A nanobody against an archaeal Lrp/AsnC regulator

The target is an Lrp/AsnC family transcriptional regulator from a Candidatus Bathyarchaeota archaeon, possibly a single domain of it: MVRACILMKVIPIRLTKVLETLRGMSGVAKCYPVYGRFDIVCFVEAESNEDVARISAEINRIDGVRSTETLVEA

The starting binder is a 115-residue nanobody: QVQLVESGGGLVQAGGSLRLSCAASGFTSSIATMAWYRQAPGKEREWVAAIYITFGEIKYADSVKGRFTISRDNAKNTVYLQMNSLKPEDTAVYYCYVFSNEVYWGQGTQVTVSA

Co-folded model of the target and the binder:
């Protein structure tokens, strides 16, 4: 099992829809809106690094997601 | 305009089968994911199965693995859910979900599994 944290910046009006999408995605264990440099923190559990990359790529396609940064558990 | 048209729901006895369909039309961006969700009375909406089209991957919730099969027509934007060995616990409104660069939801189709 691979654990990761995907931090993202989103267009503010799209926040709720982005959260809805994230909650339905396979491999997303939890996600929360946050204050600070990022707007959402998303916790991912996957079978492989390839699965984490797939999830990150799909998140970047979500309308309203401006950018992401992926932090993989050491 | 984007439309999702679901069909195939109904009443079935436990152990039976149903096949759901969702025809997607009106998309101007390529579809990246097609999926099914369900919502049972008094419960939150839950994910059932997905096709991640851009990656050629199919995933299932543990509760339906081995009983449900998700598929799509390559020439059409139509996603299917073949539901076998149905249980009363599978009773829910089933929603089609399509992702391109936005999320689109169908209106839902009722599936009722009697004991």
């Amino acid at each position: 099992m691979v654990r990761a944290c995907i931090l993202m910046k989103v267009i503010p009006i799209r926040l709720t829809k982005v959260l809805e999408t994230l909650r339905g995605m396979s491999g997303v264990a939890k996600c929360y809106p946050v204050y600070g440099r990022f707007d959402i923190v998303c916790f991912v559990e996957a079978e492989s690094n390839e699965d984490v990359a797939r999830i990150s790529a799909e998140i970047n396609r979500i309308d309203g997601v401006r950018s992401t940064e992926t932090l993989v558990e050491a | 305009q984007v439309q999702l048209v679901e069909s195939g729901g109904g009443l079935v006895q436990a152990g039976g089968s149903l096949r759901l369909s969702c025809a997607a039309s009106g998309f101007t961006s390529s579809i990246a994911t097609m999926a099914w969700y369900r919502q049972a009375p008094g419960k939150e909406r839950e994910w059932v199965a997905a096709i991640y089209i851009t990656f050629g991957e199919i995933k299932y919730a543990d509760s339906v693995k081995g009983r449900f099969t998700i598929s799509r027509d390559n020439a059409k934007n139509t996603v299917y859910l073949q539901m076998n060995s149905l249980k009363p616990e599978d009773t829910a409104v089933y929603y089609c979900y399509v992702f391109s660069n936005e999320v689109y939801w169908g209106q839902g189709t009722q599936v009722t599994v009697s004991a």

The site spans helical target residues Lys17, Thr21, Gly24, Glu50, Asp51, Arg54, Glu58 and Arg61, and loop residues Met25, Ser26, Glu47, Ile62 and Asp63. Numbering runs sequentially along each chain, without an antibody scheme. All structures and outcomes here are computed, not measured. Each design is made from the best so far, called the parent. The first parent is the starting nanobody, which has no reliable placement on the target.

Ser100Tyr puts a large aromatic ring in the binder's CDR3, replacing a serine with no assignable contacts. It is expected to weaken binding. The complex remains too uncertain to show why, and Ser100 stays.

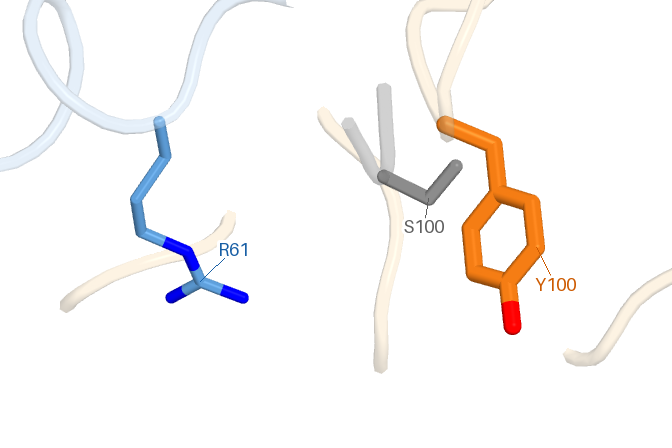
Ser100Tyr is shown with target Arg61, with the old side chain gray, the new one orange and the target blue. The close-ups each come from a single predicted structure, whose polar contacts are dashed; some don't hold up in repeat predictions, and the text doesn't count them.

Tyr52Gln in CDR2 comes together with Asn101His in CDR3, and neither original residue has a defined partner. Relative to the parent, the pair weakens the predicted association. No dependable pose emerges, the two effects cannot be separated, and both substitutions are dropped.

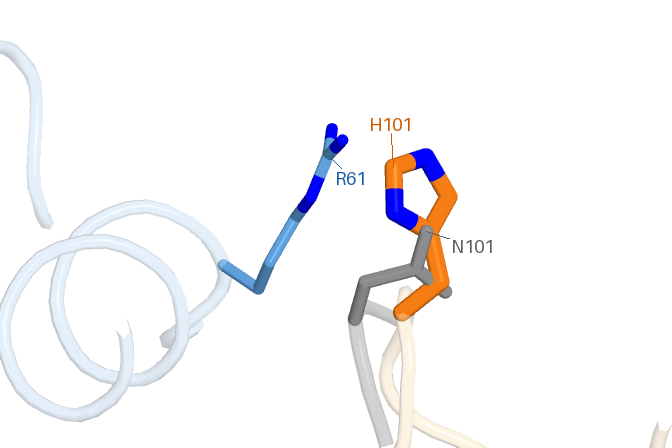
Asn101His is shown with target Arg61, the old binder laid onto the new pose.

Phe99His swaps a hydrophobic CDR3 ring, its contacts unknown, for a smaller, more polar one. It appears detrimental to modelled binding. Lost hydrophobic surface is a possible cause, but there is no trustworthy structure to check this against. Phe99 stays.

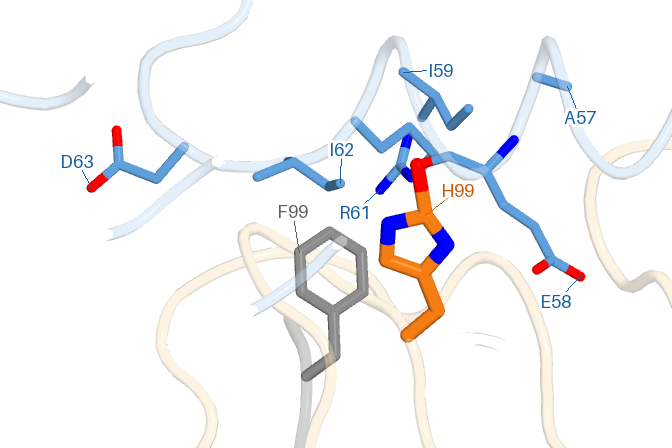
Phe99His is shown with target Ala57, Glu58, Ile59, Arg61, Ile62 and Asp63.

Tyr52Phe removes just the hydroxyl from the still unplaced CDR2 tyrosine. This is expected to weaken binding. The hydroxyl may be useful, though the unresolved interface offers no explanation, and Tyr52 is retained.

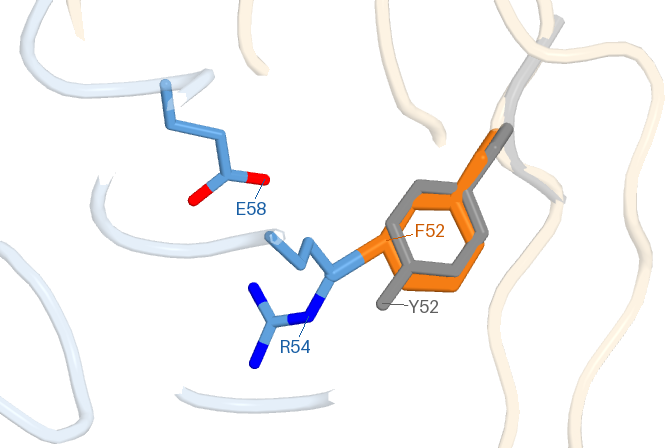
Tyr52Phe is shown with target Arg54 and Glu58, the old binder laid onto the new pose.

Ala32Asp adds a negative charge to CDR1, where the alanine has no established contacts. Relative to the parent, it weakens the computed association. The binder's position is again too uncertain to suggest a cause, and Ala32 stays.

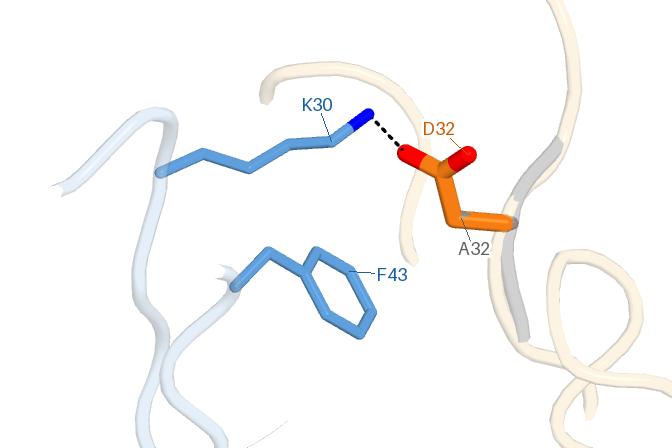
Ala32Asp is shown with target Lys30 and Phe43, the old binder laid onto the new pose.

Ser100Asn replaces the unplaced CDR3 serine with a small amide. It appears roughly inconsequential for predicted binding. The backbone of Asn100 hydrogen-bonds to target Arg61, but this brings no clear overall gain, so the parent is unchanged.

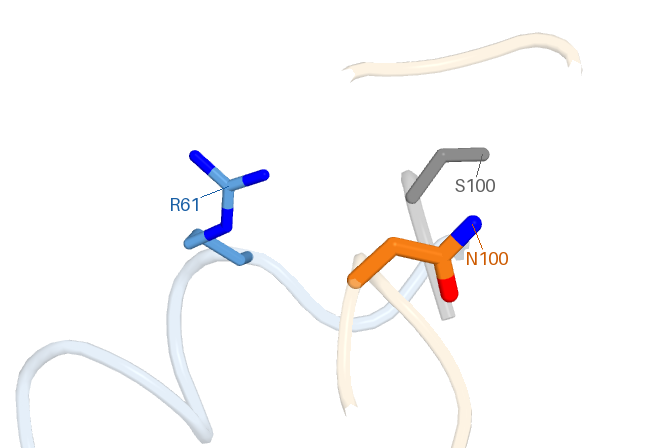
Ser100Asn is shown with target Arg61.

Thr54Asp introduces a carboxylate in CDR2, in place of a threonine with no defined partner. It is expected to improve binding. The binder now has a credible pose, in which Asp54 forms a salt bridge with target Arg61. This charge pairing probably helps anchor the loop. The design becomes the parent.

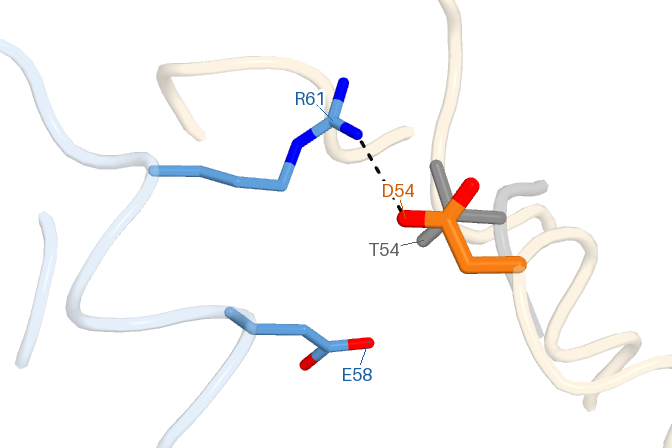
Thr54Asp is shown with target Glu58 and Arg61.

Phe99Pro replaces a CDR3 ring that now rests against target Met25, Glu58, Arg61 and Ile62. Relative to the parent, it greatly weakens the predicted association. The binder no longer settles into a clear position. Proline probably cannot fill the space the ring leaves, and its constrained backbone may distort the loop. Phe99 stays.

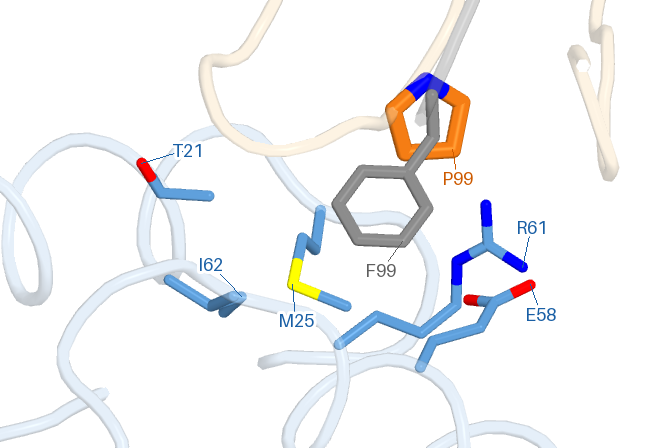
Phe99Pro is laid onto the earlier pose, with target Thr21, Met25, Glu58, Arg61 and Ile62.

Phe55Gln exchanges a CDR2 ring lying against target Arg54 for a flexible amide. It appears beneficial to modelled binding. Gln55 lies against the same arginine, so the contacts do not explain the gain, though a polar side chain may better suit this charged surface. Gln55 joins Asp54 in the parent.

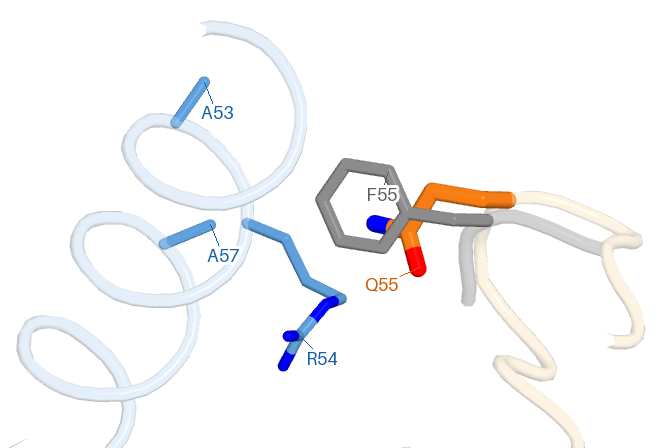
Phe55Gln is shown with target Ala53, Arg54 and Ala57.

Gln55Phe restores the ring beside target Arg54, while Asn101Ser shortens a CDR3 residue that hydrogen-bonds to target Asp63. Together they are expected to weaken binding sharply. The pose becomes uncertain. The previous parent held its pose with Phe55 and differs from this design only at position 101, which implicates Asn101Ser, perhaps because serine cannot reach Asp63. Neither substitution is kept.

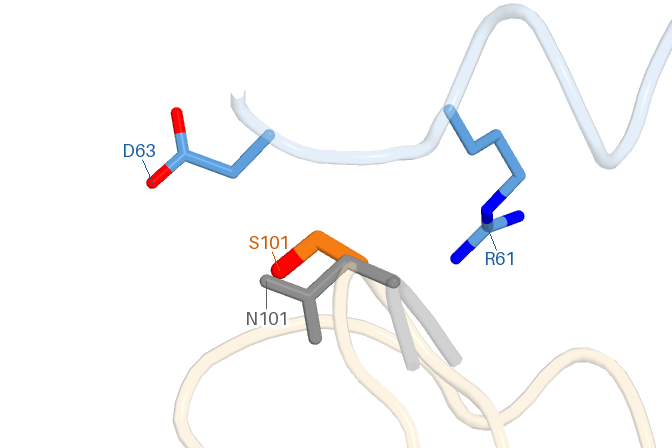
Asn101Ser is shown with target Arg61 and Asp63.

Ile31Gln puts a polar residue in place of a CDR1 isoleucine that only grazes target Arg61. Relative to the parent, it greatly weakens the computed association. No reliable placement survives. So marginal a contact hardly explains the loss, and the isoleucine may instead support the shape of CDR1. Ile31 stays.

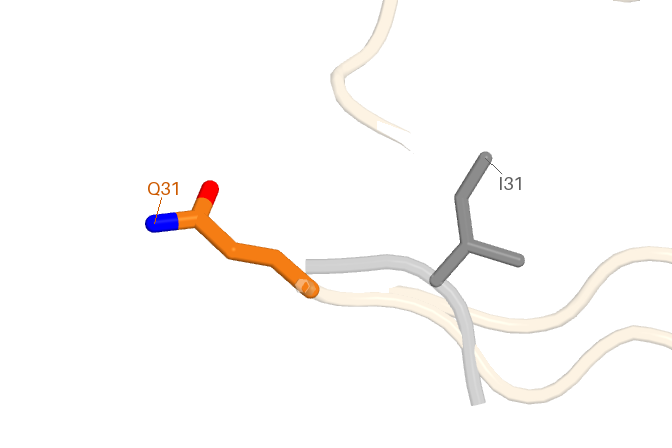
Ile31Gln is shown with no target residue close enough to draw.

Thr33Arg places a long cation in CDR1, where threonine hydrogen-bonds to target Glu58. It appears detrimental to predicted binding. Arg33 lies against Glu58, forms a salt bridge with it and hydrogen-bonds to target Ser26. Binder Glu57 also gains a salt bridge with target Arg54, but the backbone of binder Ser100 loses its bond to target Arg61. Accommodating arginine may shift the binder at a cost the new contacts do not repay. Thr33 stays.

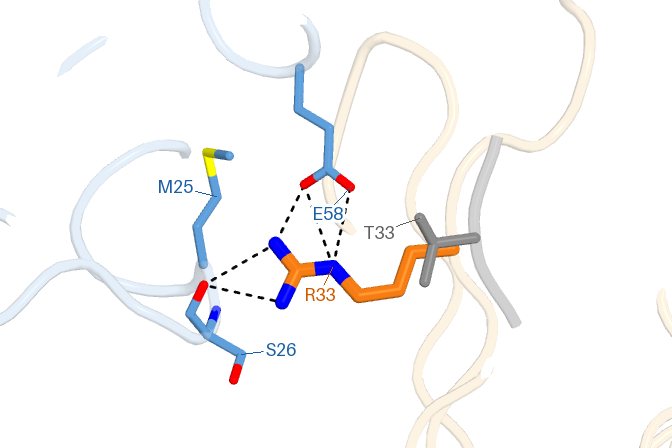
Thr33Arg is shown with target Met25, Ser26 and Glu58.

Tyr97Trp enlarges a CDR3 ring that lightly brushes target Gly24, Met25 and Ser26. It is expected to weaken binding. Trp97 presses against Gly24 and Met25 and hydrogen-bonds to the Gly24 backbone. Binder Asn101 gains a backbone bond with target Asp63, and binder Glu102 a salt bridge with target Arg14. However, binder Phe99 and Val103 both lose their packing against Met25, and Val103 also leaves Gly24. The bulkier ring seems to displace its neighbours, and is not kept.

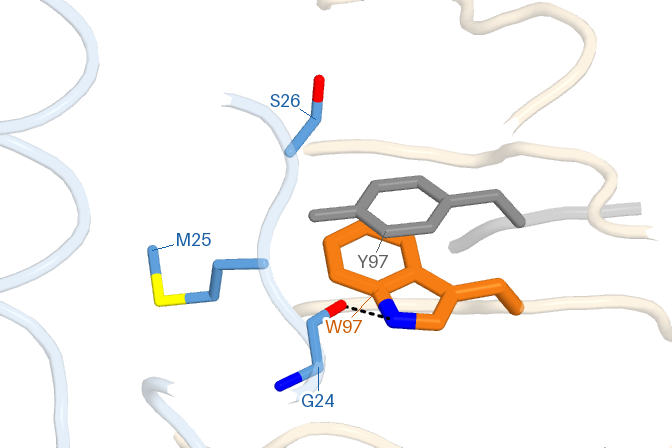
Tyr97Trp is shown with target Gly24, Met25 and Ser26.

Ser100Glu adds an acid at a CDR3 position whose backbone hydrogen-bonds to target Arg61. Relative to the parent, it leaves the predicted association about the same. The backbone bond persists and the carboxylate finds no salt bridge, which may be why the charge adds nothing. The parent keeps Ser100.

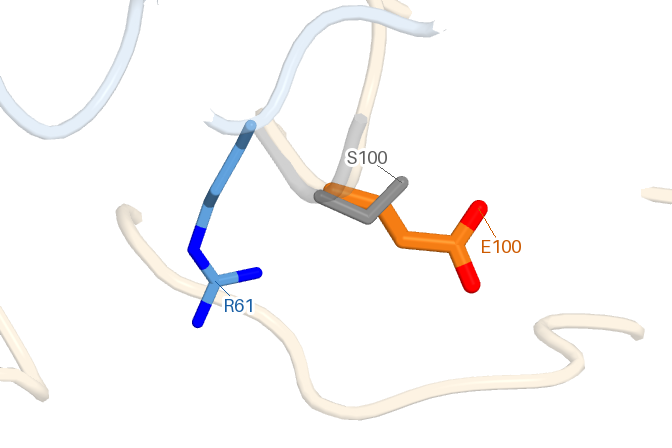
Ser100Glu is shown with target Arg61.

Ser100Gly removes the side chain from that same backbone partner of target Arg61. It appears detrimental to modelled binding. The hydrogen bond remains, so the contacts give no reason, though glycine may make CDR3 too flexible. It is not carried forward.

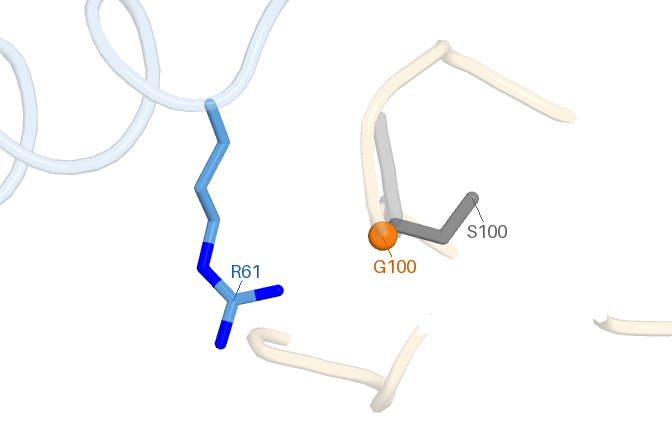
Ser100Gly is shown with target Arg61.

Ala32Tyr enlarges a CDR1 residue resting on target Arg61, and Asn101Arg replaces the CDR3 amide bonded to target Asp63. The pair is expected to weaken binding greatly. Tyr32 still meets Arg61, while Arg101 bonds to the Arg61 backbone and engages Asp63 through packing, a salt bridge and a backbone bond. Binder Glu102 also pairs with target Arg14. Yet binder Ser30 loses its hydrogen bonds to Arg61, and binder Phe99 leaves target Met25. Added bulk may unseat these contacts, though neither substitution can be blamed alone. Both are dropped.

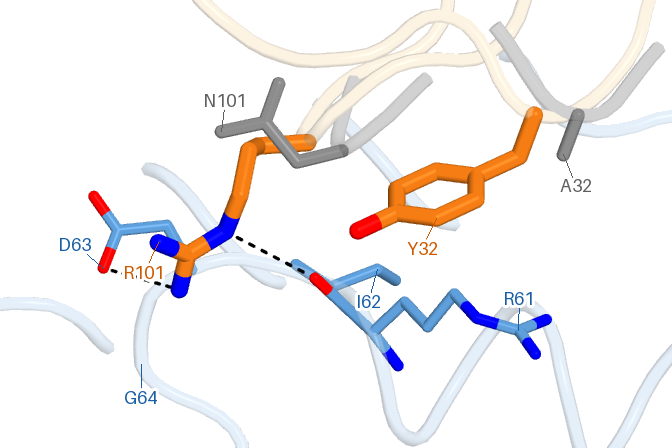
Asn101Arg and Ala32Tyr are shown with target Arg61, Ile62, Asp63 and Gly64.

Ser29Gly trims a CDR1 residue with no lasting target contact, and Glu102Asp shortens the CDR3 acid paired with target Lys17. Relative to the parent, they greatly strengthen the predicted association. Asp102 keeps the salt bridge and adds packing and a hydrogen bond with target Thr21. Binder Tyr37 and Tyr97 settle against target Ser26, with Tyr97 bonding to its backbone. The shorter acid may let the surfaces approach more closely. Gly29 has no stable contact but could alter its loop, so the credit cannot be divided. Both are carried forward.

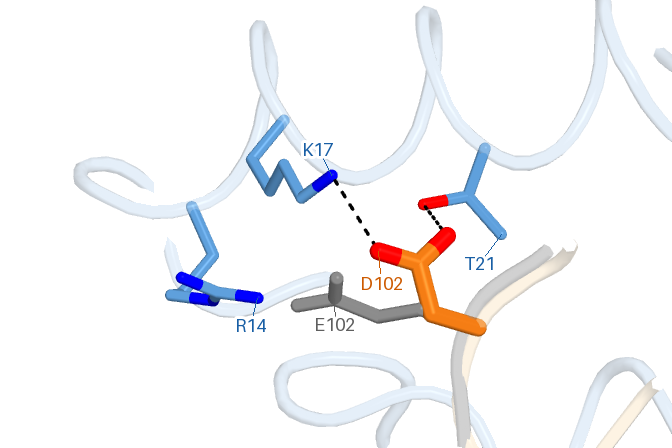
Glu102Asp is shown with target Arg14, Lys17 and Thr21.

The best design overall carries Ser29Gly, Thr54Asp, Phe55Gln and Glu102Asp. It has a confidently modelled interface and is predicted to bind far better than the starting nanobody. Its sequence is: QVQLVESGGGLVQAGGSLRLSCAASGFTGSIATMAWYRQAPGKEREWVAAIYIDQGEIKYADSVKGRFTISRDNAKNTVYLQMNSLKPEDTAVYYCYVFSNDVYWGQGTQVTVSA

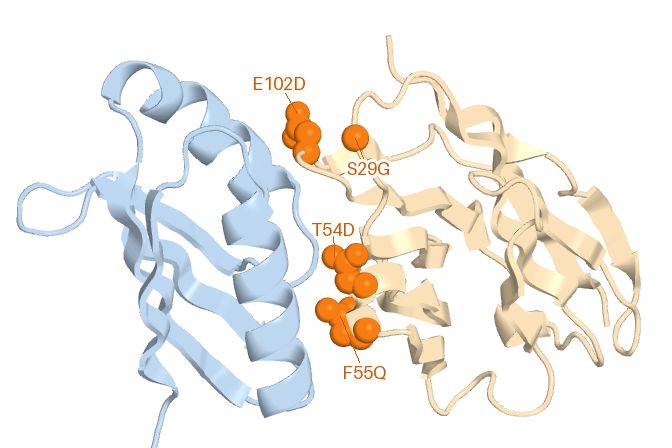
The final complex shows the target in pale blue and the binder in pale orange, with side chains that differ from the start as orange spheres.

The predictions favor a binder that surrounds target Arg61, using an acid at position 54, hydrogen bonds from Ser30 and the backbone of position 100, and packing from Ala32 and Phe99. The Phe99 ring also covers target Met25 and Glu58, and a compact Thr33 hydrogen-bonds to that glutamate. Binder Tyr52 and Gln55 lie against target Arg54, with the amide preferred to phenylalanine at 55. Binder Lys59 pairs with target Glu50 and Asp51, while binder Glu57 sits near the like charge of Glu50, a possible liability left untested.

Across the rest of the site, the predictions favor a short acid at binder position 102 for target Lys17 and Thr21, at least alongside Gly29. The binder's small hydrophobic Val103 covers target Thr21, Gly24 and Met25. Its Tyr97 and framework Tyr37 offer rings and hydrogen bonds to target Ser26, and framework Trp105 bonds to the backbone of target Gly24.

The predictions disfavor replacing binder Phe99 with proline or histidine, Ile31 with glutamine, or Ser100 with glycine. Serine at 101 also fares poorly, although Asn101 is not among the final contacts. Extra bulk at 33, at 97, or at 32 and 101 together is best avoided, since each of those designs gains contacts while giving up existing ones to target Arg61 or Met25, and each is predicted to bind more weakly.